# Reading a nanobody interface, change by change

The target is a T9SS type A sorting domain-containing protein from a candidate division WOR-3 bacterium, possibly just one domain of it. The binder is a nanobody. All structures and binding outcomes here come from prediction, not measurement.

Target: MGSDIGIEQTPEPTMAGALRLVIYPNPFGNHLEIKFQIPEQGVASSQKSVVSLKIYDATGRLVRCLALDAKRLAPVVWDGTDDSGRKLPAGIYFIRVESDEFKETEKVILLR

Starting design: QVQLQESGGGLVQAGGSLRLSCAASGQTSDIDSTGWFRQAPGKEREFVALIDWIKGSTYYADSVQGRFTISRDNAETTVYLQMNSLKPEDTAVYYCAALVPDEDSPPGFKFYWGQGTQVTVSS

A model of the two together, with the target as the first chain:
């Protein structure tokens, strides 16, 4: 899949419908920041979509759900807590960002 | 479809070492990463270690950092967990899991699990 973009170079050519997540740090202990990279071709298409951000644990259970403003997606901070603010255990989590135009999941590691 | 088979579990004295193996078969080219998890009686399954197949990066739970090493054969689909300086609290059933991307279903990955191998550390 479109190789990574972010700071690491290698601008990859596959652009259609590809929103990319840049997540740092990974692994994380206190908080991570989720940044969104929009294909160079067009911002307009992503502005028409309803965007959700959901976080799942290794059993597939939804643990956190965040509503996103689709206009200009600002970075999101996650502190490793569920929707009730309770700390989640160390482990693997999946950050899934979804709209009617794209689906993107990134694996993150929570260390305690 | 991916199938996983663990081996290498057993009984060992505290301070000892053990090496677990996780052999993968089937559609192994789809695997993104392989992890080890463990479950002690009456407890939830907990993360132990993960190796990313593409980047080669490894990750460990704090409780095993410095004692356990996850590794993968260069040309093979077998993943190992070298467990050194074992403690009674490491006693558990150890499971390997393969993570395969599946963008059409939440969470966007599918886990394939082995059947588990028992590790018992006696004092």
């Amino acid at each position: 899949m479109g190789s990574d973009i972010g700071i690491e170079q290698t601008p990859e050519p596959t652009m259609a419908g590809a929103l990319r997540l840049v997540i740092y740090p990974n692994p994380f202990g206190n908080h991570l920041e989720i940044k969104f990279q929009i294909p160079e071709q067009g911002v307009a298409s992503s502005q028409k979509s309803v965007v959700s951000l959901k976080i799942y644990d290794a059993t597939g259970r939804l643990v956190r759900c965040l509503a996103l403003d689709a206009k200009r997606l600002a970075p999101v901070v996650w502190d490793g807590t569920d929707d009730s603010g309770r700390k989640l255990p160390a482990g693997i989590y999946f950050i899934r960002v979804e709209s009617d135009e794209f689906k993107e999941t990134e694996k993150v590691i929570l260390l305690r | 479809q991916v199938q996983l088979q663990e081996s290498g579990g057993g009984l060992v004295q505290a301070g000892g070492s053990l090496r677990l193996s996780c052999a993968a078969s089937g559609q192994t080219s789809d695997i993104d990463s392989t992890g080890w998890f463990r479950q002690a009686p009456g407890k939830e399954r907990e993360f132990v270690a993960l190796i990313d197949w593409i980047k080669g990066s490894t990750y460990y739970a704090d409780s095993v950092q410095g004692r356990f090493t996850i590794s993968r054969d260069n040309a093979e689909t077998t993943v190992y967990l070298q467990m050194n300086s074992l403690k009674p609290e490491d006693t558990a059933v150890y499971y390997c899991a393969a993570l395969v991307p599946d963008e059409d279903s939440p969470p966007g990955f599918k886990f394939y699990w082995g059947q588990g191998t028992q590790v018992t550390v006696s004092s």

Residues are numbered sequentially along each chain, without an antibody scheme, and changes always refer to the binder.

The starting design lies across the target's strands. Its framework residues F37 and F47, with L50 in CDR2, cover the target's I92, while CDR3 gathers around the target's F94 and Y56. The binder's D32 and D52 form salt bridges with the target's K107. Each variant is compared with the working design, the best so far.

## Variant 1

What does L50N+Y59K+E103D do across CDR2 and CDR3? It is predicted to be very harmful, and no reliable complex emerges. L50 had rested on the target's I92, and Y59 on its P27 and I109. Polar replacements may suit those nonpolar partners poorly, but no change is isolated.

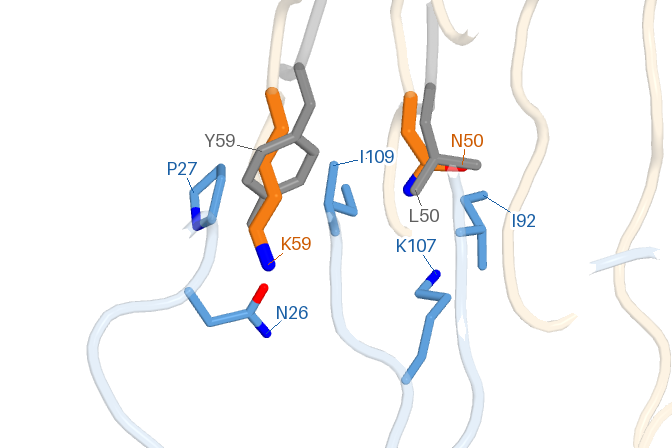
Y59K and L50N near the target's P27, I92 and I109, with old side chains gray, new ones orange and target residues blue. Only one of the repeated predictions is pictured each time, with dashes for its possible hydrogen bonds; only those that persist from model to model count as bonds in the text.

## Variant 2

How does G108I fare in CDR3? It comes out behind in the prediction. Glycine only grazed the target's R96 and T105; isoleucine presses against its Y56 and R96. But neighboring P107 and F109 lose contacts, suggesting that the added bulk displaces the loop.

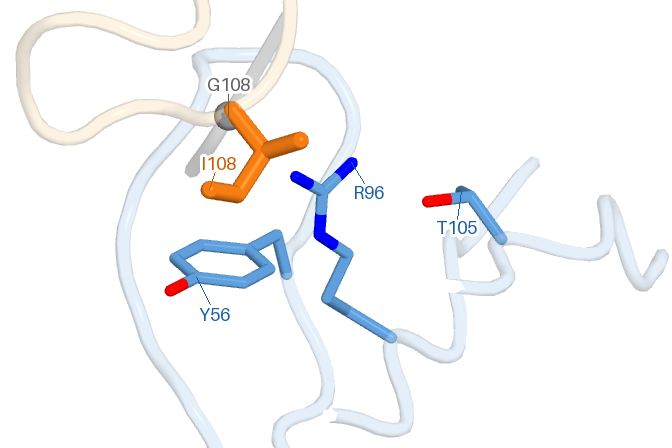
G108I near the target's Y56, R96 and T105, with the old binder overlaid on the new pose.

## Variant 3

And S33Y+Y59H+S105H, one change in each CDR? This scores far below the working design, with no trustworthy placement. Rings replace small serines beside the target's K107 and R96, and a more polar ring replaces Y59. Crowding is plausible, though the cause is unresolved.

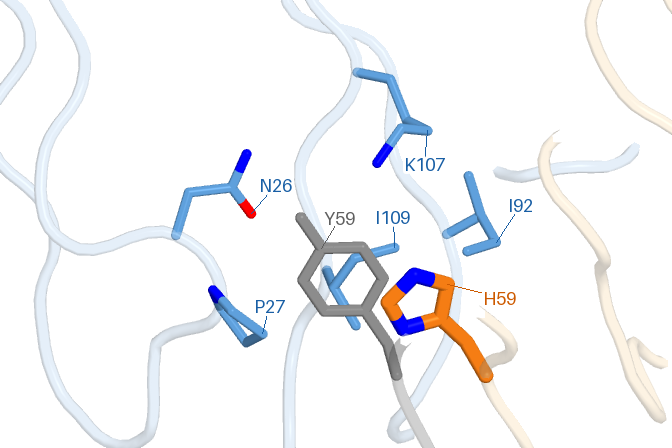
Y59H near the target's P27, I92 and I109.

## Variant 4

What follows from E103D+P107I in CDR3? The pair is predicted to be harmless. The shorter acid keeps the backbone hydrogen bond to the target's R96 and no longer crowds its like-charged E104. Isoleucine preserves proline's contacts and reaches the target's G60, for no net gain.

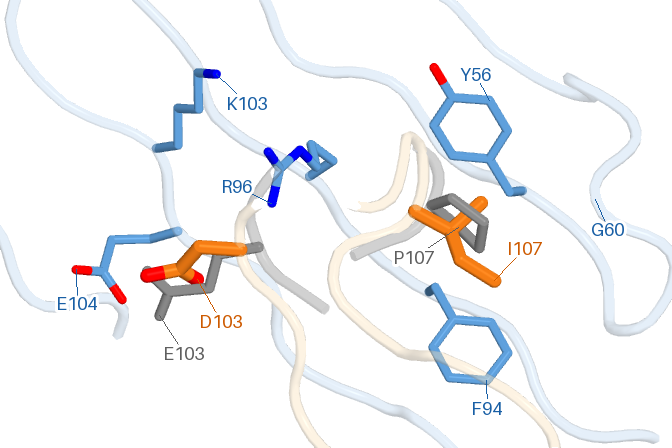
P107I and E103D near the target's Y56, G60, F94 and R96.

## Variant 5

Does D102S matter in CDR3? It is predicted to be harmful. Aspartate only brushed the target's R96, yet with serine, neighboring E103 loses its backbone hydrogen bond to that arginine. The acid may help position the loop.

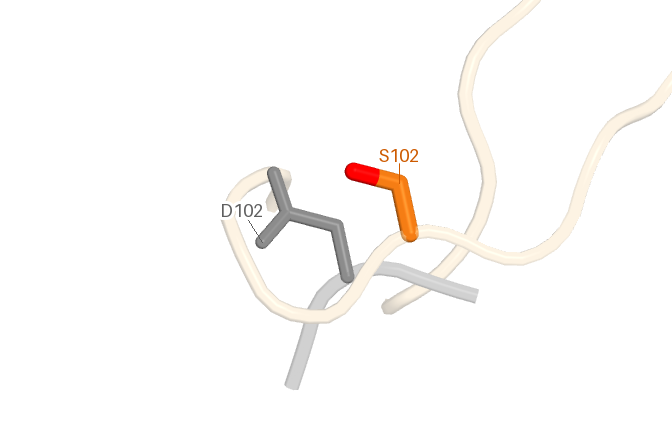
D102S, with no target residue near enough to draw.

## Variant 6

What about S33D in CDR1? It comes out ahead in the prediction and becomes the working design. Serine scarcely reached the target's K107; aspartate forms a salt bridge with it, although the binder's D32 loses its own. New backbone hydrogen bonds to the target's R96 and R112 appear, so the benefit may extend beyond charge pairing.

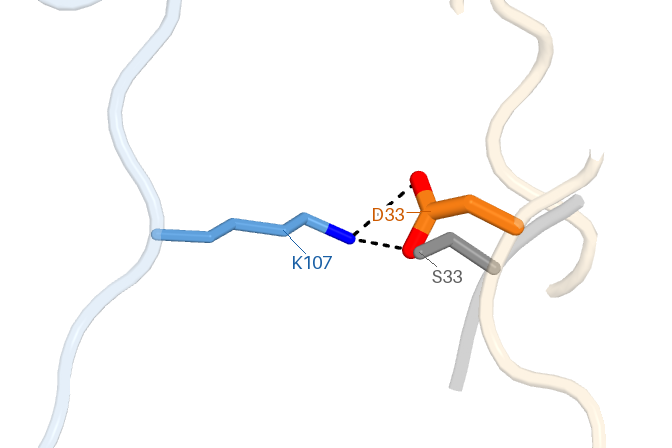
S33D beside the target's K107.

## Variant 7

How does P107V fare in CDR3? It scores far below the working design, yielding no dependable complex. Proline had touched the target's Y56 and hydrogen-bonded through the backbone to its T105. Since the similar isoleucine was tolerated in variant 4, on a different background, the contacts leave this unexplained.

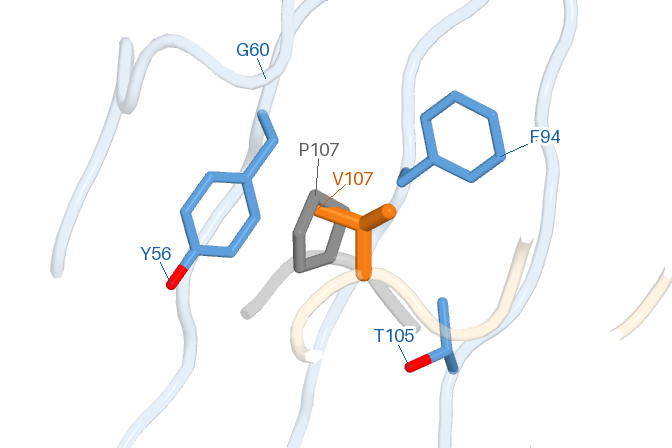
P107V near the target's Y56, G60, F94 and T105.

## Variant 8

What does Y59W do in CDR2? The prediction puts it behind. Tryptophan still meets the target's P27 and I109, but the binder's D52 loses its salt bridge and D62 its backbone hydrogen bond. The larger ring may unsettle its surroundings.

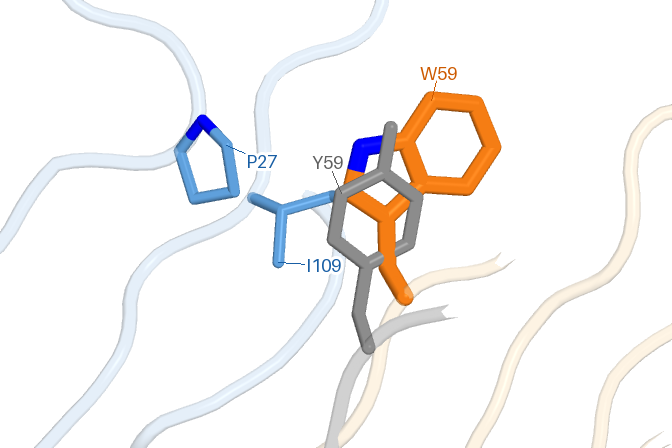
Y59W beside the target's P27 and I109.

## Variant 9

And D33M+L99H, in CDR1 and CDR3? Together they are predicted to be harmful. Methionine trades the salt bridge with the target's K107 for wider nonpolar contact, while histidine stays against its F94, where leucine was. Backbone hydrogen bonds disappear elsewhere, and either change could be responsible.

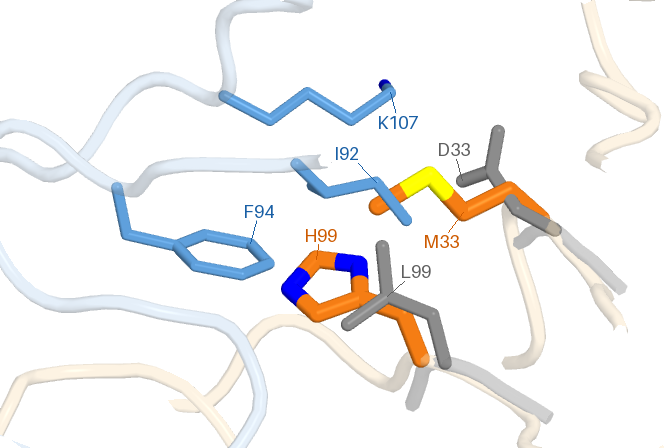
D33M and L99H near the target's I92, F94 and K107.

## Variant 10

Where does L99I+F111V take CDR3? It scores far above the working design and replaces it. Position 99 now touches the target's I92 as well as F94, while position 111 gives up the target's A58 and I92, keeping F94. The binder's E44 gains a salt bridge with the target's R61, and D32 takes over from D52 at the target's K107. The pair may let the surfaces settle together better, but neither change alone can claim that.

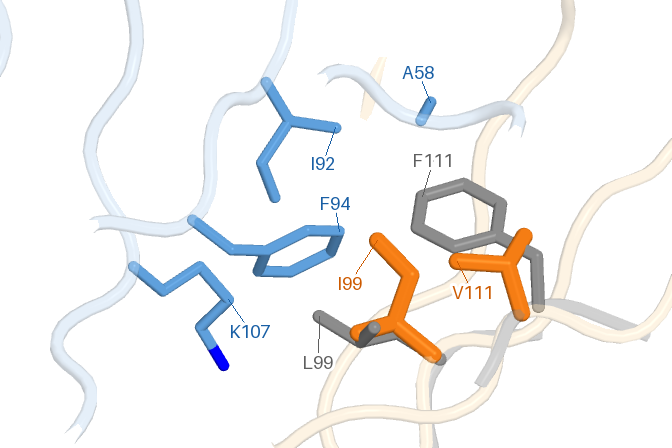
F111V and L99I near the target's A58, I92 and F94.

## Variant 11

What happens with L50F+E103D+G108A, in CDR2 and CDR3? The set comes out far behind in the prediction. The binder shifts, position 50 moves from the target's I109 to I92, and position 103 lets go of the target's R96. Alanine adds no firm contact. Extra bulk at 50 or 108 may be the trouble.

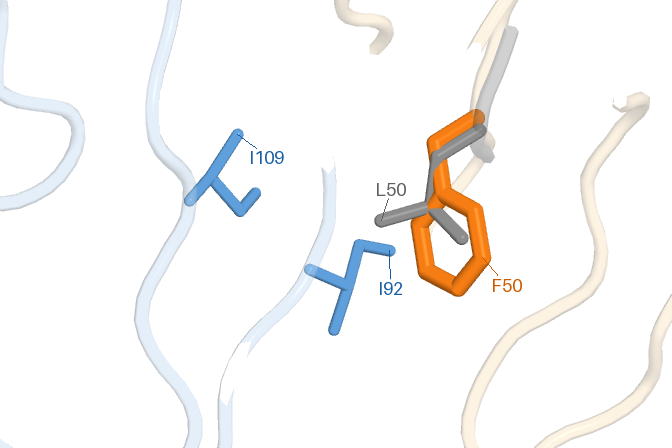
L50F near the target's I92 and I109.

## Variant 12

What does E103D do alone? It is predicted to be harmless, and is not kept. Its backbone hydrogen bond to the target's R96 survives, though those from S105 and P106 go. Shortening this acid cannot by itself explain variant 11.

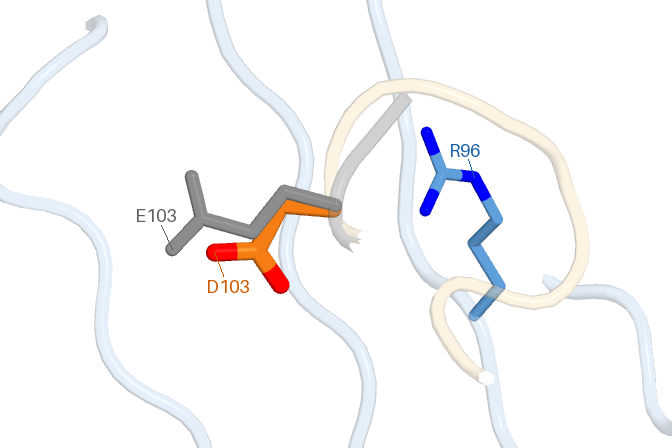
E103D beside the target's R96.

## Variant 13

How does V111D fare in CDR3? It scores level with the working design. Aspartate leaves the target's F94 and the binder repositions, losing salt bridges while F47 gains the target's I92 and I109. Valine's contact seems dispensable, perhaps because the new fit compensates.

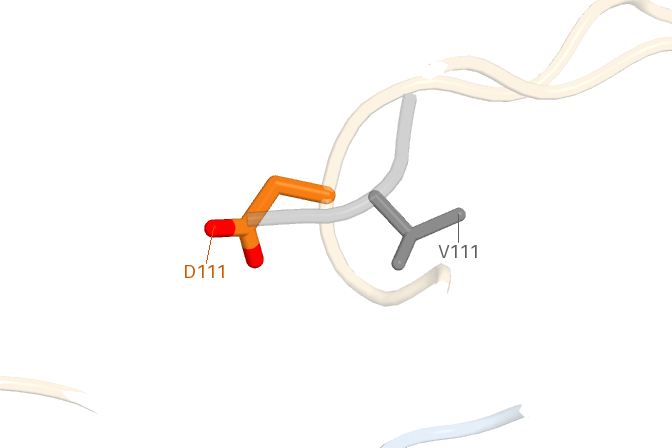
V111D, with the old binder overlaid on the new pose and no target residue near enough to draw.

## Variant 14

What of D32M+Y59D+F109L, spanning the CDRs? It is predicted to be very harmful. Positions 32 and 109 both lose the target's K107, position 59 loses its I109 and L111, and the binder moves. Lost charge pairing and lost aromatic surface could both contribute.

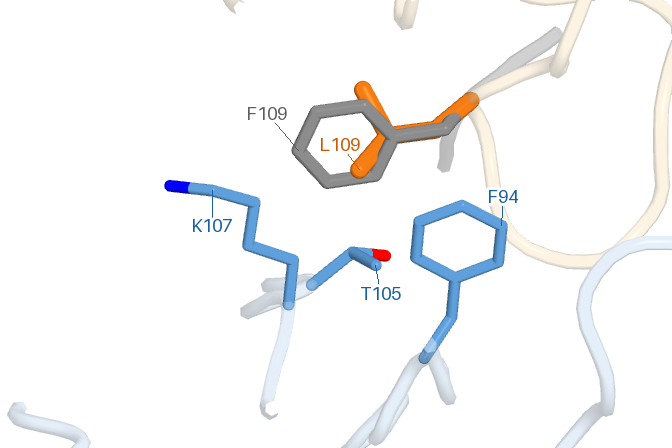
F109L near the target's F94, T105 and K107.

## Variant 15

And G108L+F109L, side by side in CDR3? The prediction puts it far behind, with no credible placement. F109 had lain against the target's F94, T105 and K107. Bulk at 108 was already unfavorable in variant 2, so the missing ring need not be the cause.

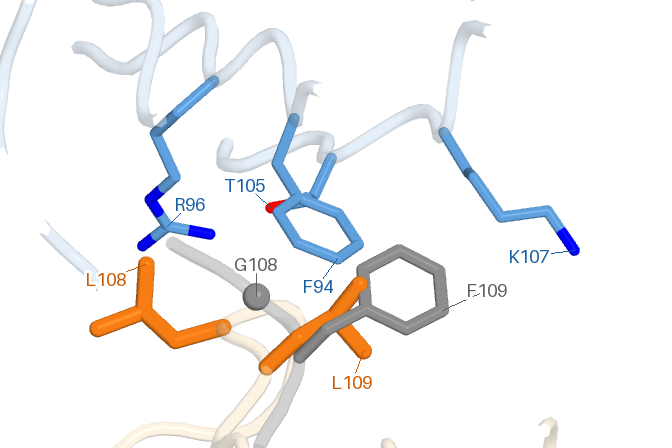
F109L and G108L near the target's F94, R96, T105 and K107.

## Variant 16

Does V100I make a difference in CDR3? It is predicted to be harmless. Neither side chain makes lasting contact with the target, which probably explains the indifference. Valine stays.

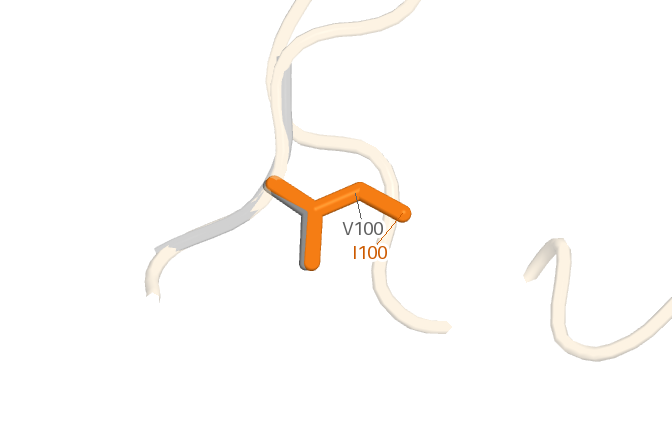
V100I, with no target residue near enough to draw.

## Variant 17

What comes of D33S+P101I+P107K, in CDR1 and CDR3? It is predicted to be helpful and becomes the working design. Serine swaps the salt bridge to the target's K107 for a hydrogen bond, while the binder's D52 regains its bridge there. I101 reaches the target's F94, which proline did not. The binder's new K107 leaves the target's F94 and T105, keeps its Y56 and hydrogen-bonds to its G60 backbone. Credit cannot be divided, but aspartate at 33 is evidently optional here.

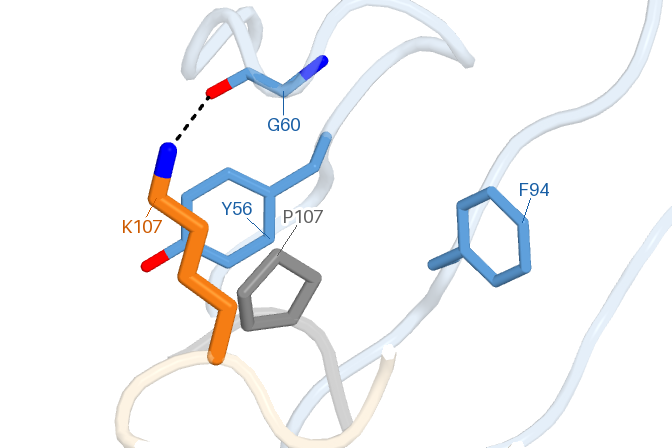
P107K near the target's Y56, G60 and F94.

## Variant 18

How about Y59F+S105T, in CDR2 and CDR3? It comes out even in the prediction and is not kept. Phenylalanine still covers the target's P27 and I109, and threonine retains the backbone hydrogen bond to its R96. Tyrosine's hydroxyl appears unnecessary.

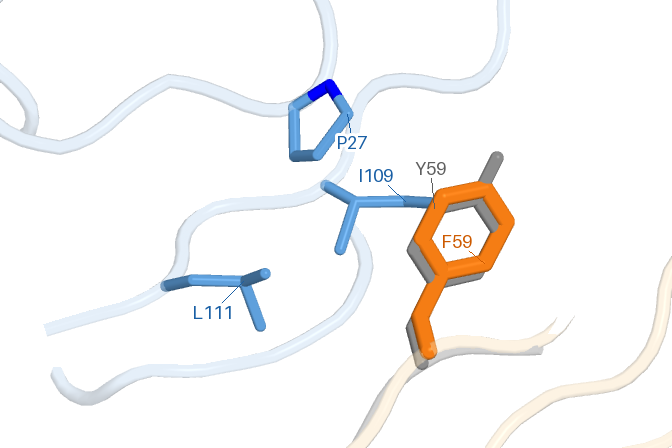
Y59F near the target's P27, I109 and L111.

## Variant 19

What does L50F+D52Y+Y59L do to CDR2? It scores far below the working design. F50 and Y52 both touch the target's K107, but position 52's salt bridge is gone, and L59 exchanges the target's P27 for L111. Added rings apparently fail to offset those losses, though no change is isolated.

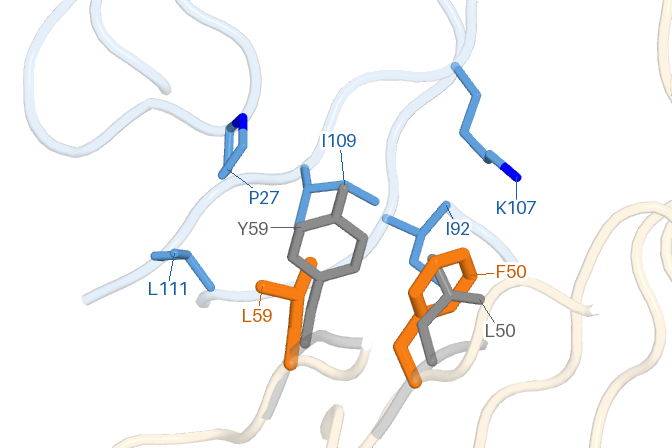
L50F and Y59L near the target's P27, I92, K107 and I109.

## What this target wants

The best design is variant 17, which differs from the start by L99I+P101I+P107K+F111V. It comes out far ahead of the start in the prediction, with a confidently modelled interface.

Final design: QVQLQESGGGLVQAGGSLRLSCAASGQTSDIDSTGWFRQAPGKEREFVALIDWIKGSTYYADSVQGRFTISRDNAETTVYLQMNSLKPEDTAVYYCAAIVIDEDSPKGFKVYWGQGTQVTVSS

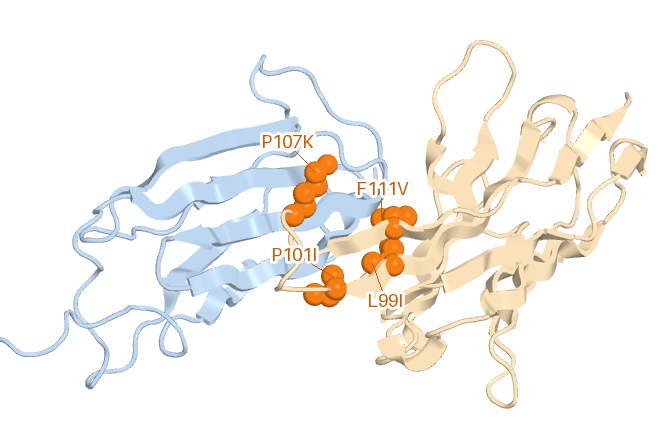
The whole final complex, with the target pale blue, the binder pale orange and side chains that differ from the start as orange spheres.

The predictions favor nonpolar cover for the target's I92 and F94, supplied by the binder's F37, F47, L50, I99, I101 and F109. Position 111 does well as valine but tolerates aspartate. Against the target's P27 and I109, they favor tyrosine or phenylalanine at binder position 59.

Around that core, they favor acids facing the target's basic residues: the binder's D32 and D52 at K107, E44 at R61, E103 at R96 and D104 at K103. Binder position 33 can be serine or aspartate, depending on context. Lysine at binder position 107 fits by the target's Y56 and G60, though it is never tested alone.

The predictions disfavor isoleucine for the binder's G108, tryptophan at 59, valine at 107 and serine for D102. Every variant replacing L50 or F109 also falls far behind, always alongside other changes. Above all, judge a change by the whole interface, since a new local contact can cost others nearby.